# Side-chain replacements in a minibinder directed at Psychromonas DNA polymerase IV

The starting design was a 76-residue minibinder of four helices, which sat against DNA polymerase IV from Psychromonas mainly through its first two helices and the loop between them. All structures and binding effects described here were predicted by computation, and none was measured.

Target sequence, possibly one domain of the protein: MNLDALRETAVDSSHTQRKIIHIDMDSFFASVEIRDNPAYATVPLAIGGKSQHRGVLSTCNYIAREYGLHSAMPVFKAKQLCPELVIVPGRMSVYVEVSKKLREIFNRYTHLVEPLSLDEAFLDVTDCELFQGSATFIAQDIRRAIEEELNLTASAGVSYCKFLAKIASDENKPNGQCVISPEQAMEFISQLPLKKIPGVGKVGQQNLAEKGLFNCHDIAQYPEQKLLAEFGKLGQSLLAYSKGIDNRQVQPNRERKSVAVEHTFEHNLLSEAQCVSYLQQYYQELLLRVEKHLDKKRITKLGVKVKFSDFVIKSTERKYTQLNESIFEQLLHQLIEANPNKPIRLLGLSVGLADKANEHPIQLSLIDE

Starting binder sequence: DDEEEEEEIEDEFRNFSLESYLILVKLMYNELLDSAEDDDEEDEIIDEYDSIDFDNFNKDIFVEFYYDYLKRMRRR

A model of the two together, with the target as the first chain:
């Protein structure tokens, strides 16, 4: 039995209304660079490649946008439009570090954090007791902490579901927030342009427009069966959203960690016996790597991955609580038997890990939940 | 300790959209090119990037490129 899946189902807010916050950093990459070099605040700045022939812009500041610059623009064109443009390639390690600090701030308010990118996350603060449970004040305090501790600004959207929270975060950008209460939801939704709904791409927008559908009010007036027949899954989403319904849960970033050992062979291996000798070597390496984690973690599964000469990757796993070379050999046998006569270019072994703190006598392990 | 940091970063990226992973790969590519010490290193970086199967782009491709990025940056 999977108690975590049952708990997630039981957390459905049919008895209490959810409080969802969407946090979105304001112009993340550019803001970090300006924070760390304030001289960039007064010049046209872009994050991108410097190469005239291969470089494109990732993003740019507001000053650069006044010259007509935008994301994905080739560098040579950007320099034609803005000869004084300052281009920096970005600093991935710094952006990752800031993102880690963001998560540390979020975790002061809730453990239910779902990052969507380095600079964007959903938070479920339904059970947060700070500020007497006011999601509005919680979001304000999160944005205050980001600004005070990281010297960056963020925008927030607050509502009872992911869909509305994400849309709300765009309404008062930059460095602002918007709250869409349940009482305000249907009025807000009725005026909402379909192009603002996540999942409506350029092609989807054009197809909707050809049917006279431009906002959620139009969806509400359109025959439901016709909408579903003409737009499939998108039609189902639009119908639910137009009624203010989105039951998707915030999915925390705390999934099981794993440890793996894998190597690409200099020459493809032709037989299972050749693979087994490497598997035994990788198993010893895996033991050393896994041992570091066993203080705080427990083993939940063992896995094998193989990449064949045609670059097809196959993998298989087995629930198991201890390292066991024989199980890895059985899994390898299964993969090779199912894919006969294919040379092997890569072999990998993996171990799934979970935190010890919440072990149950049954192991959450009622095998089939 | 470096292995623990890398494992934590892998977990951090676990639920990102494919678009986010792609943006980050391109960001790292531009950073590596800017920091390349000579034409041979530049050619290696270009060859690695050009070998990426963008038509079938996925998290595993991102993770492989990210680990190579970390190794190259630590040498400088």
């Amino acid at each position: 039995m999977n108690l975590d899946a049952l708990r997630e189902t039981a957390v459905d807010s049919s008895h209490t209304q959810r409080k969802i916050i969407h946090i979105d950093m304001d112009s993340f990459f550019a803001s970090v660079e300006i924070r760390d070099n304030p001289a960039y605040a007064t010049v046209p700045l872009a994050i991108g490649g410097k190469s005239q022939h291969r470089g494109v812009l990732s993003t740019c500041n507001y000053i650069a946008r006044e010259y007509g610059l935008h994301s994905a623009m080739p560098v040579f064109k950007a320099k034609q439009l803005c000869p004084e443009l300052v281009i920096v390639p970005g600093r991935m390690s710094v952006y990752v570090e800031v993102s880690k600090k963001l998560r540390e701030i979020f975790n002061r308010y809730t453990h239910l954090v779902e990052p969507l990118s380095l600079d964007e996350a959903f938070l479920d603060v339904t059970d947060c007791e700070l500020f007497q449970g006011s999601a509005t004040f919680i979001a304000q305090d999160i944005r205050r902490a980001i600004e005070e501790e990281l010297n960056l600004t963020a925008s927030a959207g607050v509502s009872y579901c992911k869909f509305l929270a994400k849309i709300a975060s765009d309404e008062n950008k930059p460095n602002g927030q918007c709250v869409i209460s349940p009482e305000q939801a249907m009025e807000f939704i009725s005026q909402l342009p379909l192009k603002k709904i996540p999942g409506v791409g350029k092609v989807g927008q054009q197809n909707l427009a050809e049917k006279g559908l431009f906002n959620c009010h139009d969806i509400a007036q359109y025959p439901e069966q016709k909408l579903l027949a003409e737009f499939g899954k998108l039609g189902q989403s639009l119908l639910a959203y137009s009624k203010g319904i989105d039951n998707r849960q915030v999915q925390p970033n705390r999934e099981r960690k794993s440890v793996a050992v894998e190597h690409t062979f200099e020459h493809n291996l032709l037989s299972e016996a050749q693979c087994v000798s490497y598997l035994q070597q990788y198993y010893q390496e895996l033991l050393l790597r896994v041992e570091k984690h066993l203080d705080k973690k427990r083993i939940t599964k063992l896995g094998v991955k193989v990449k064949f000469s045609d670059f097809v990757i196959k993998s298989t796993e087995r629930k198991y609580t201890q390292l066991n070379e024989s199980i890895f050999e059985q899994l390898l046998h299964q993969l090779i038997e199912a894919n006969p006569n294919k040379p092997i270019r890569l072999l990998g072994l993996s171990v799934g890990l979970a935190d010890k703190a919440n072990e149950h006598p049954i192991q959450l392990s009622l095998i089939d939940e | 300790d470096d292995e623990e940091e890398e494992e934590e970063i892998e977990d951090e990226f676990r639920n990102f959209s494919l678009e986010s992973y792609l943006i980050l790969v391109k960001l790292m590519y531009n950073e590596l090119l800017d920091s390349a010490e000579d034409d041979d290193e530049e050619d290696e970086i270009i060859d690695e990037y050009d070998s990426i199967d963008f038509d079938n782009f996925n998290k595993d491709i991102f993770v492989e490129f990210y680990y190579d990025y970390l190794k190259r940056m630590r040498r400088r």

Binder Phe13, Leu24, Leu27, Met28, Tyr66 and Tyr69 gathered around target Met92, while binder Phe16 rested on target Leu116, Ser117 and Leu118. Salt bridges bordered this largely hydrophobic interface. Each design was made from, and compared with, the best sequence up to that point, termed the parent sequence. Replacements always refer to the binder.

(1) The first design carried p.Glu12Lys + p.Phe13Leu + p.Leu24Ile. In helix 1, Glu12 had touched target Lys100 and paired with Arg103, and Phe13 had touched target Met92, Val96 and Leu118; Leu24, in helix 2, had met target Met92 and Leu118. The replacements rendered the binder far less potent in predicted binding. Ile24 kept its partners, but Lys12 and Leu13 found no lasting ones, and the binder shifted. Lysine probably suited the basic patch poorly, and leucine may have lacked the ring's reach.

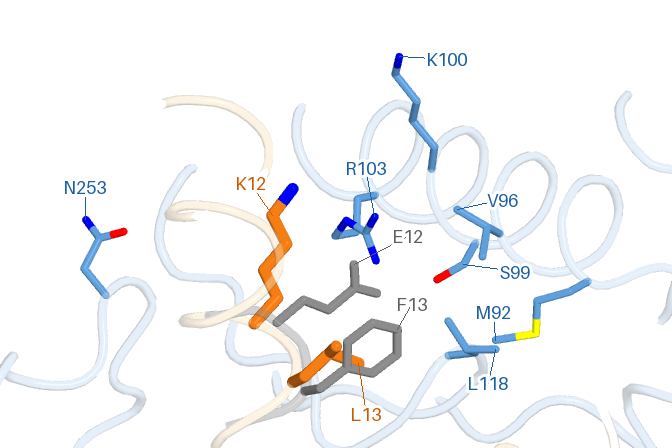
The site of p.Glu12Lys + p.Phe13Leu, with old side chains in gray, new ones in orange, and target residues, including Val96, Lys100 and Arg103, in blue. The close-ups each come from a single predicted structure, whose polar contacts are dashed; the text goes by what most predictions agree on, which may be fewer bonds.

(2) In p.Leu27Gln + p.Met28Phe + p.Asp43Glu, Leu27 of helix 2 had lain against target Phe29, Met92 and Tyr95, and Met28 against target Met92; Asp43 of helix 3 had no steady partner. The computed verdict was greatly reduced binding. Gln27 hydrogen-bonded to target Ser58 but lost Tyr95, Phe28 stayed on target Met92, and the binder moved. A polar amide may have been costly in so hydrophobic a site.

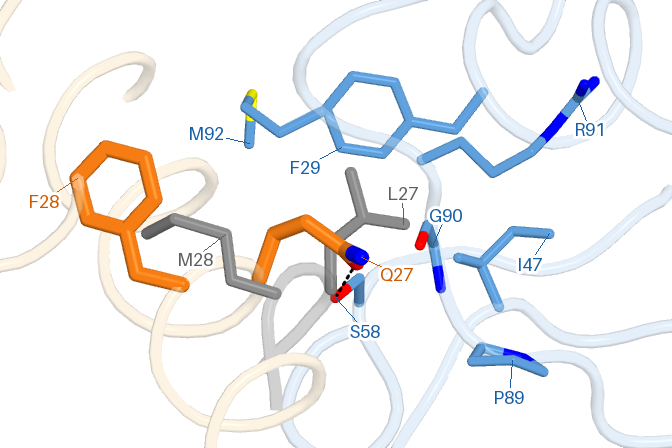
The replacements p.Leu27Gln + p.Met28Phe beside target Phe29, Ser58 and Met92.

(3) The pair p.Ile23Tyr + p.Met28Ile altered helix 2 residues that had touched target Phe29 and Met92, respectively. Given these changes, the variant was expected to fall short of the parent sequence in binding. Both contacts persisted and Tyr23 also reached target Ser58, but binder Leu27 parted from target Met92. The bulkier ring or the branched isoleucine may have disturbed neighbouring packing.

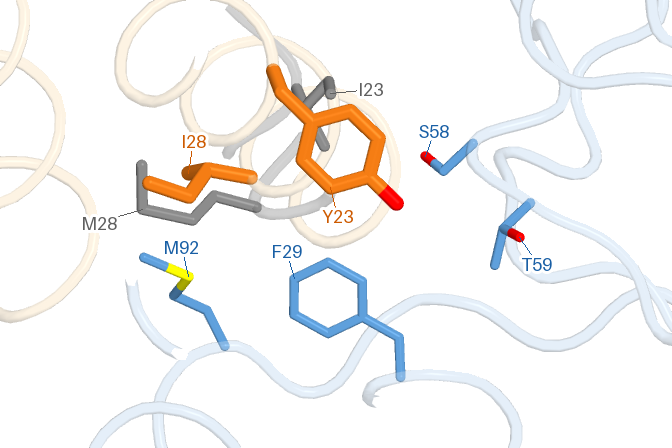
The replacements p.Ile23Tyr + p.Met28Ile with target Phe29, Ser58 and Met92.

(4) With p.Glu12Phe + p.Leu27Pro, the design changed the glutamate paired with target Arg103 and the leucine on target Phe29, Met92 and Tyr95. In brief, predicted binding was far worse. Phe12 spread over target Val96, Lys100, Arg103 and Leu118, whereas Pro27 lost target Tyr95 and the binder was displaced. Proline, which cannot donate a backbone hydrogen bond, probably distorted helix 2 and could have masked any benefit of Phe12.

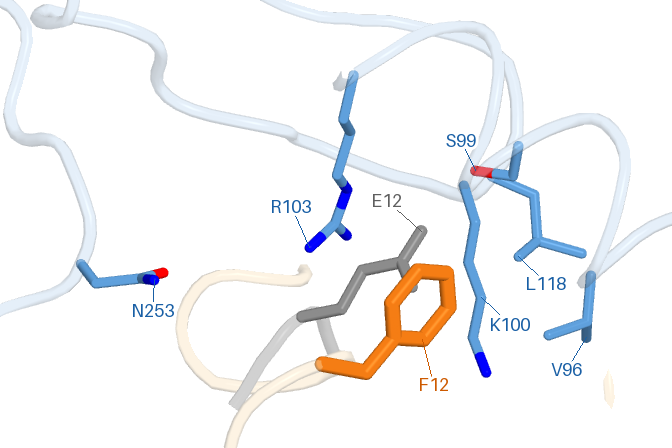
The replacement p.Glu12Phe among target Val96, Lys100, Arg103 and Leu118.

(5) The combination p.Glu12Tyr + p.Tyr21Leu replaced the glutamate beside target Lys100 and Arg103, and a helix 2 tyrosine without stable target contact. It rendered the binder more potent in predicted binding and became the parent sequence. Tyr12 lay against target Lys100 and Arg103 and formed hydrogen bonds with Ser99, Arg103 and the Lys100 backbone. Binder Asp11 also gained a salt bridge to target Arg256. A ring that could both pack and hydrogen-bond plausibly explained the gain, although Leu21, still out of contact, may have contributed indirectly.

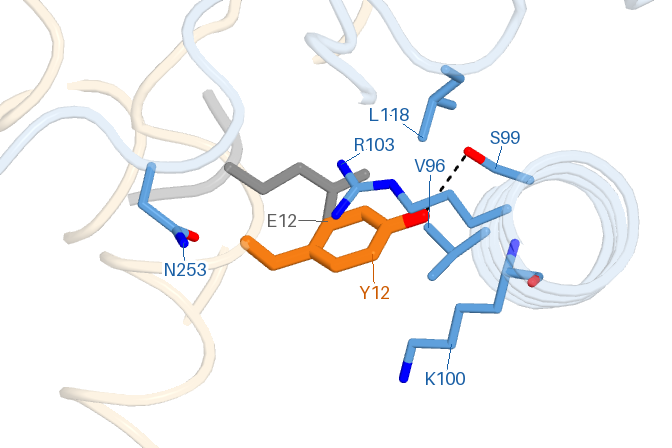
The replacement p.Glu12Tyr beside target Ser99, Lys100 and Arg103.

(6) In helix 1, p.Glu6Ala + p.Arg14Ser removed a glutamate paired with target Arg289 and an arginine touching target Arg254 and Arg256. The modelled verdict was essentially unchanged binding, and the parent sequence was retained. Ala6 had no steady partner, Ser14 still touched target Arg254, and binder Glu7 settled against target Arg289. Relief of repulsion from target Arg256 may have offset the lost contacts.

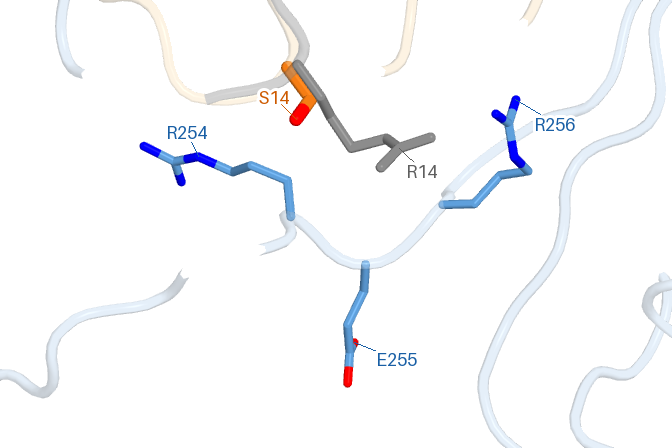
The replacement p.Arg14Ser near target Arg254, Glu255 and Arg256.

(7) The design p.Tyr12Ser + p.Met28Leu + p.Asn30Met changed the tyrosine on target Ser99, Lys100 and Arg103, the methionine on target Met92, and a helix 2 asparagine on target Gly48 and Gly49. It was expected to bind far less well than the parent sequence. Ser12 only grazed target Lys100 and Arg103, while Leu28 kept its contact and Met30 added target Val56. Loss of the ring was a likely cause, though it was not tested alone.

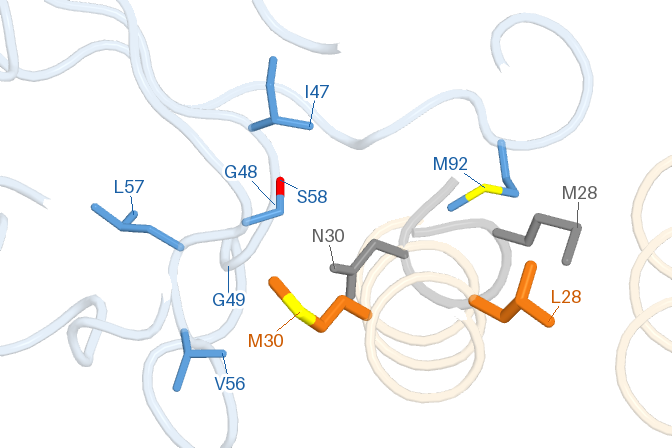
The replacements p.Asn30Met + p.Met28Leu with target Gly48, Gly49, Val56 and Met92.

(8) In p.Met28Val + p.Asp34Lys, the original helix 2 residues had touched target Met92 and Pro89, respectively. Put shortly, the prediction was far worse. The binder could not be placed reliably, so no contacts were available to explain the result. Valine's low helix propensity and a new positive charge near target Lys50 were both possible causes.

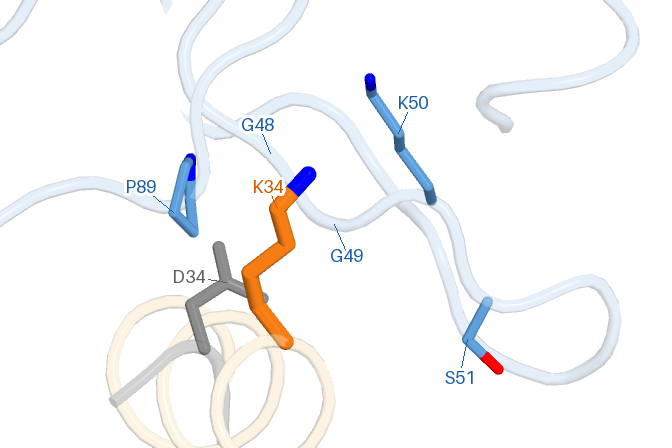
The replacement p.Asp34Lys near target Lys50, Ser51 and Pro89.

(9) Next came p.Asn15Trp + p.Leu27Thr + p.Leu33Met. Asn15, in the loop, had bonded to the backbone of target Gln251 and touched Arg254; Leu27 had met target Phe29, Met92 and Tyr95; Leu33 of helix 2 had no regular partner. The set rendered the binder less potent in modelled binding. Trp15 lost the hydrogen bond, and Thr27 gave up target Met92 and Tyr95 while bonding to Ser58. As with glutamine, that bond seemed a poor exchange for hydrophobic packing.

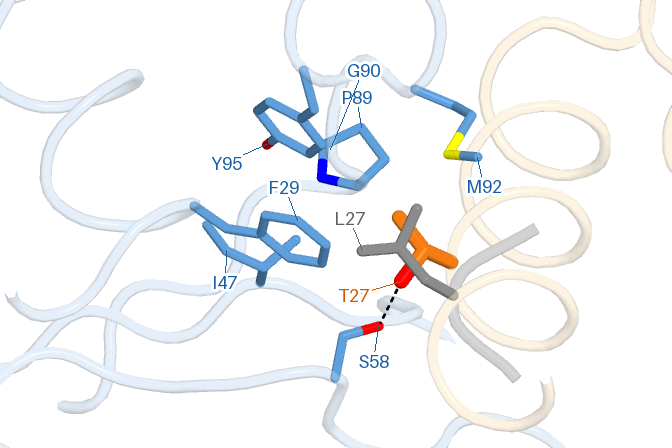
The replacement p.Leu27Thr among target Phe29, Ser58, Met92 and Tyr95.

(10) The pair p.Phe16Tyr + p.Leu33Trp changed the loop phenylalanine on target Leu116, Ser117 and Leu118, and the unengaged binder Leu33. The predicted verdict was sharply reduced binding. Tyr16 kept those partners and bonded to the backbone of target Ser117, and Trp33 reached target Ser51, although binder Phe13 lost target Met92. The contacts did not account for so large a decline; burial of the hydroxyl was one possible cost.

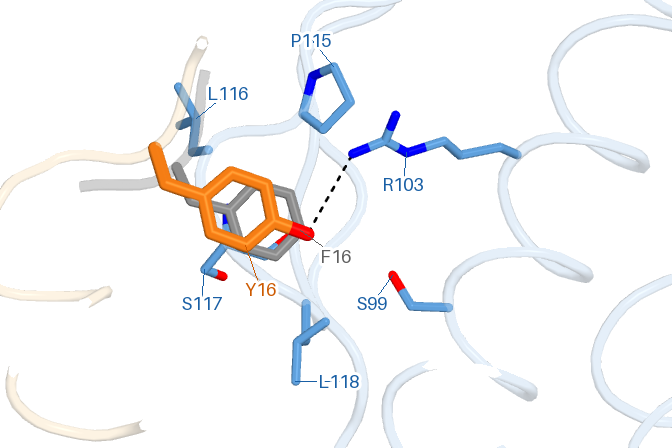
The replacement p.Phe16Tyr against target Leu116, Ser117 and Leu118.

(11) In p.Glu7Gln + p.Phe16Leu + p.Tyr29Arg, Glu7 of helix 1 had brushed target Arg256, Arg289, Lys292 and His293, Phe16 had covered target Leu116 to Leu118, and Tyr29 of helix 2 had hydrogen-bonded to target Arg54. The variant was expected to fall far below the parent sequence in binding. No dependable arrangement of the complex emerged, leaving the cause uncertain. Leu16 may have underfilled its site, or Arg29 may have been repelled by target Arg54.

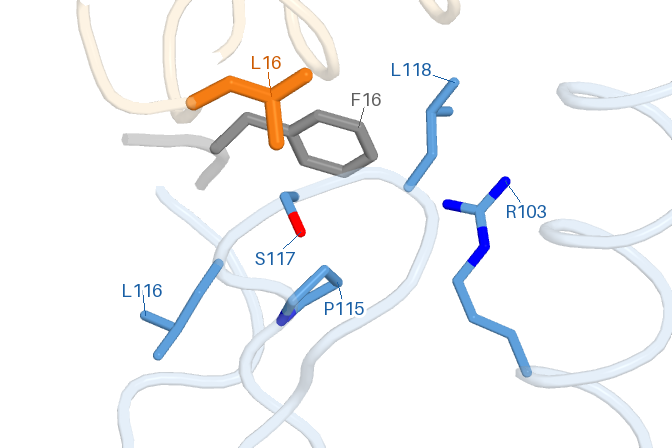
The replacement p.Phe16Leu with target Pro115, Leu116, Ser117 and Leu118.

(12) The design p.Glu6Lys + p.Ser17Pro + p.Leu27Phe replaced the glutamate paired with target Arg289, a loop serine grazing target Leu116, and the leucine on target Phe29, Met92 and Tyr95. In a word, predicted binding was better, and this became the parent sequence. Lys6 formed a salt bridge with target Glu262, Pro17 rested on target Leu116, and Phe27 met target Phe29, Ser58 and Met92. Aromatic packing, a stiffer loop and the new charge pair could each have helped.

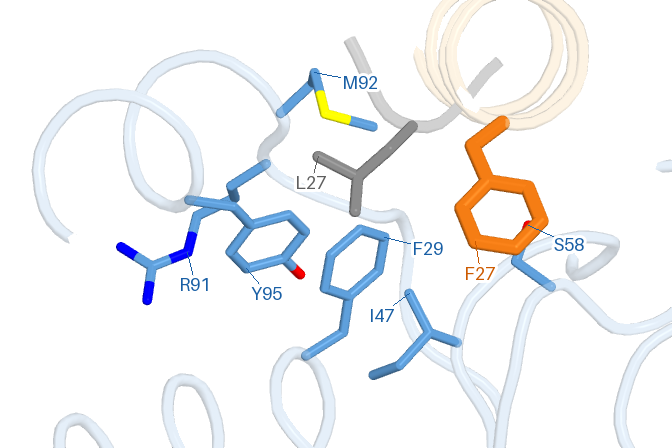
The replacement p.Leu27Phe among target Phe29, Ser58, Met92 and Tyr95.

(13) With p.Arg14Glu + p.Asp47Glu, the design altered an arginine lying against the like-charged target Arg256 and a helix 3 aspartate with no steady contact. This rendered the binder neither appreciably more nor less potent in the prediction, and it was not carried forward. Glu14 paired with target Arg256, but binder Glu3 and Lys6 lost their salt bridges to target Arg289 and Glu262, perhaps cancelling the gain.

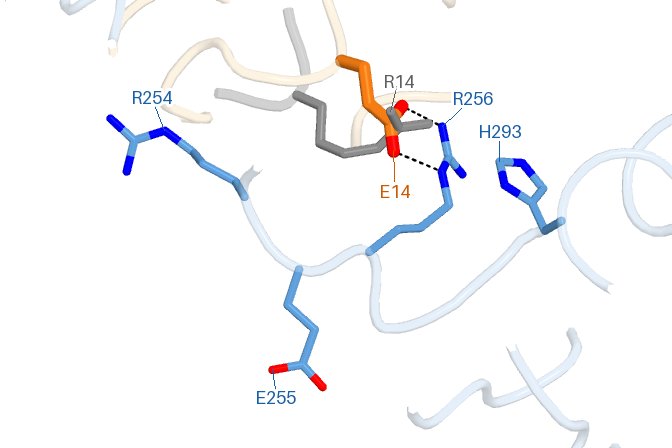
The replacement p.Arg14Glu near target Arg254, Arg256 and His293.

(14) The design p.Arg14Glu + p.Ile46Val + p.Asp47Glu again changed the arginine beside target Arg256, now with two helix 3 residues that had lacked stable partners. The computed verdict was practically unchanged binding, so the parent sequence stood. Glu14 again paired with target Arg256 as binder Lys6 lost its salt bridge, suggesting a similar trade. Val46 and Glu47 remained unengaged.

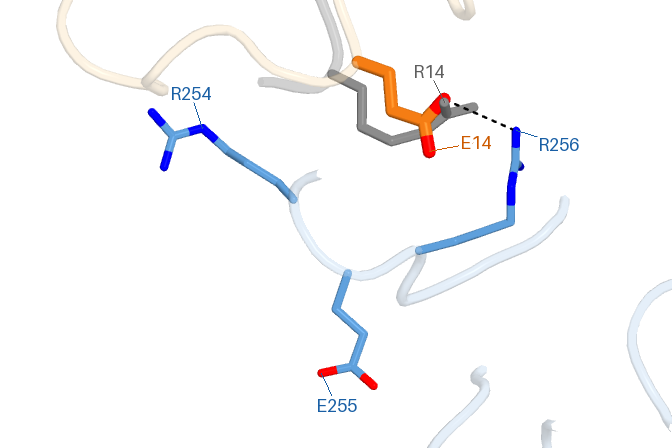
The replacement p.Arg14Glu with target Arg254, Glu255 and Arg256.

(15) In p.Ser35Glu + p.Asp47Glu, Ser35 of helix 2 had only skimmed target Pro89, and Asp47 had no lasting contact. The variant was expected roughly to equal the parent sequence in binding and was not adopted. Glu35 leaned on target Pro89, while binder Glu3 and Asp68 lost salt bridges. The added peripheral contact apparently mattered little.

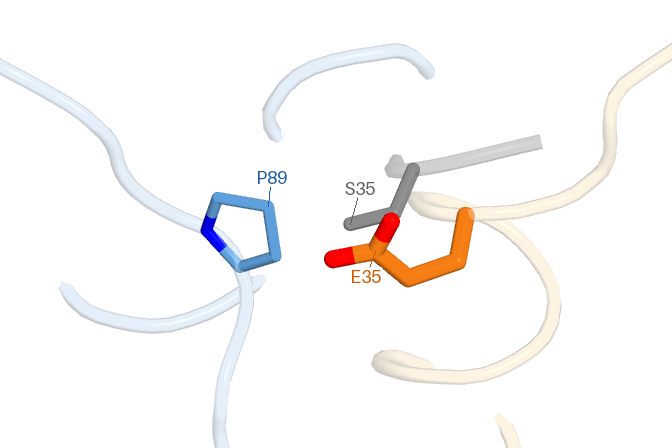
The replacement p.Ser35Glu beside target Pro89.

(16) The set p.Asn15Gly + p.Glu19Leu + p.Phe27Leu changed the asparagine touching target Pro115, Asn253 and the Pro252 backbone, an unengaged helix 2 glutamate, and the ring on target Phe29, Ser58 and Met92. Summed up in a word, predicted binding was worse. Gly15 lost the hydrogen bond to target Pro252, Leu27 resumed its earlier contacts, and the binder shifted. A looser loop, the missing ring, or both were probably responsible.

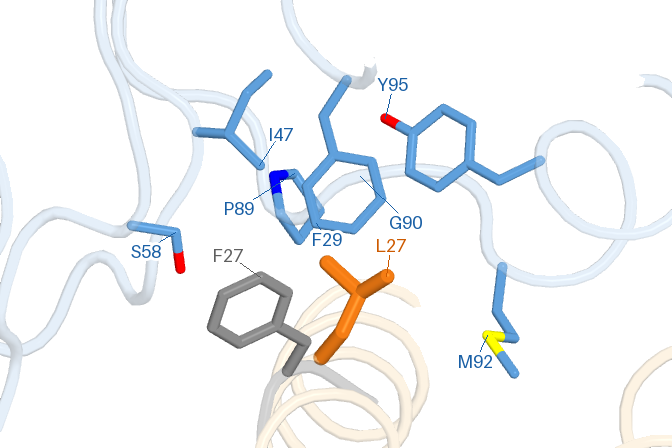
The replacement p.Phe27Leu among target Phe29, Ser58, Met92 and Tyr95.

The best sequence overall was design 12, which carried p.Glu6Lys + p.Glu12Tyr + p.Ser17Pro + p.Tyr21Leu + p.Leu27Phe relative to the start. It was predicted to bind far better than the starting design, with a confidently modelled interface.

Final binder sequence: DDEEEKEEIEDYFRNFPLESLLILVKFMYNELLDSAEDDDEEDEIIDEYDSIDFDNFNKDIFVEFYYDYLKRMRRR

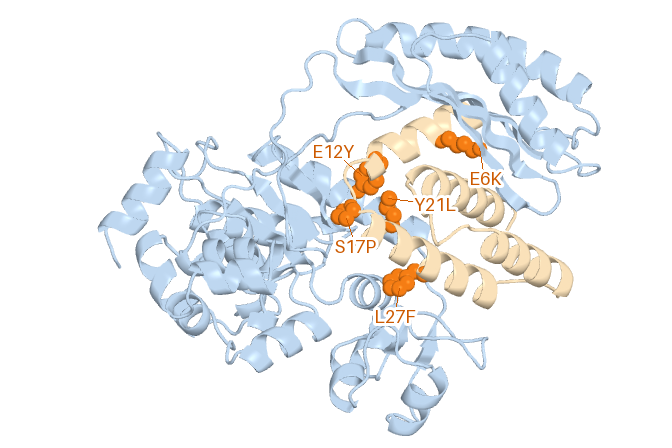
The whole final complex, with the target in pale blue, the binder in pale orange, and side chains that differ from the start as orange spheres.

Taken together, the predictions favoured a hydrophobic, ring-rich centre: binder Phe27 against target Phe29 and Met92, binder Phe13 and Phe16 around target Leu118, and binder Leu24 and Met28 on target Met92. Beside this centre they favoured tyrosine at binder position 12, packing and hydrogen-bonding along target Ser99, Lys100 and Arg103, and a binder loop containing Asn15 and Pro17. They disfavoured designs with lysine or serine at position 12, a polar residue or proline at 27, or any tested replacement of Phe13, Phe16 or Met28. Exchanging one peripheral salt bridge for another made little predicted difference. Because replacements were always made in groups, these preferences remained inferences, best supported at the repeatedly varied positions 12 and 27.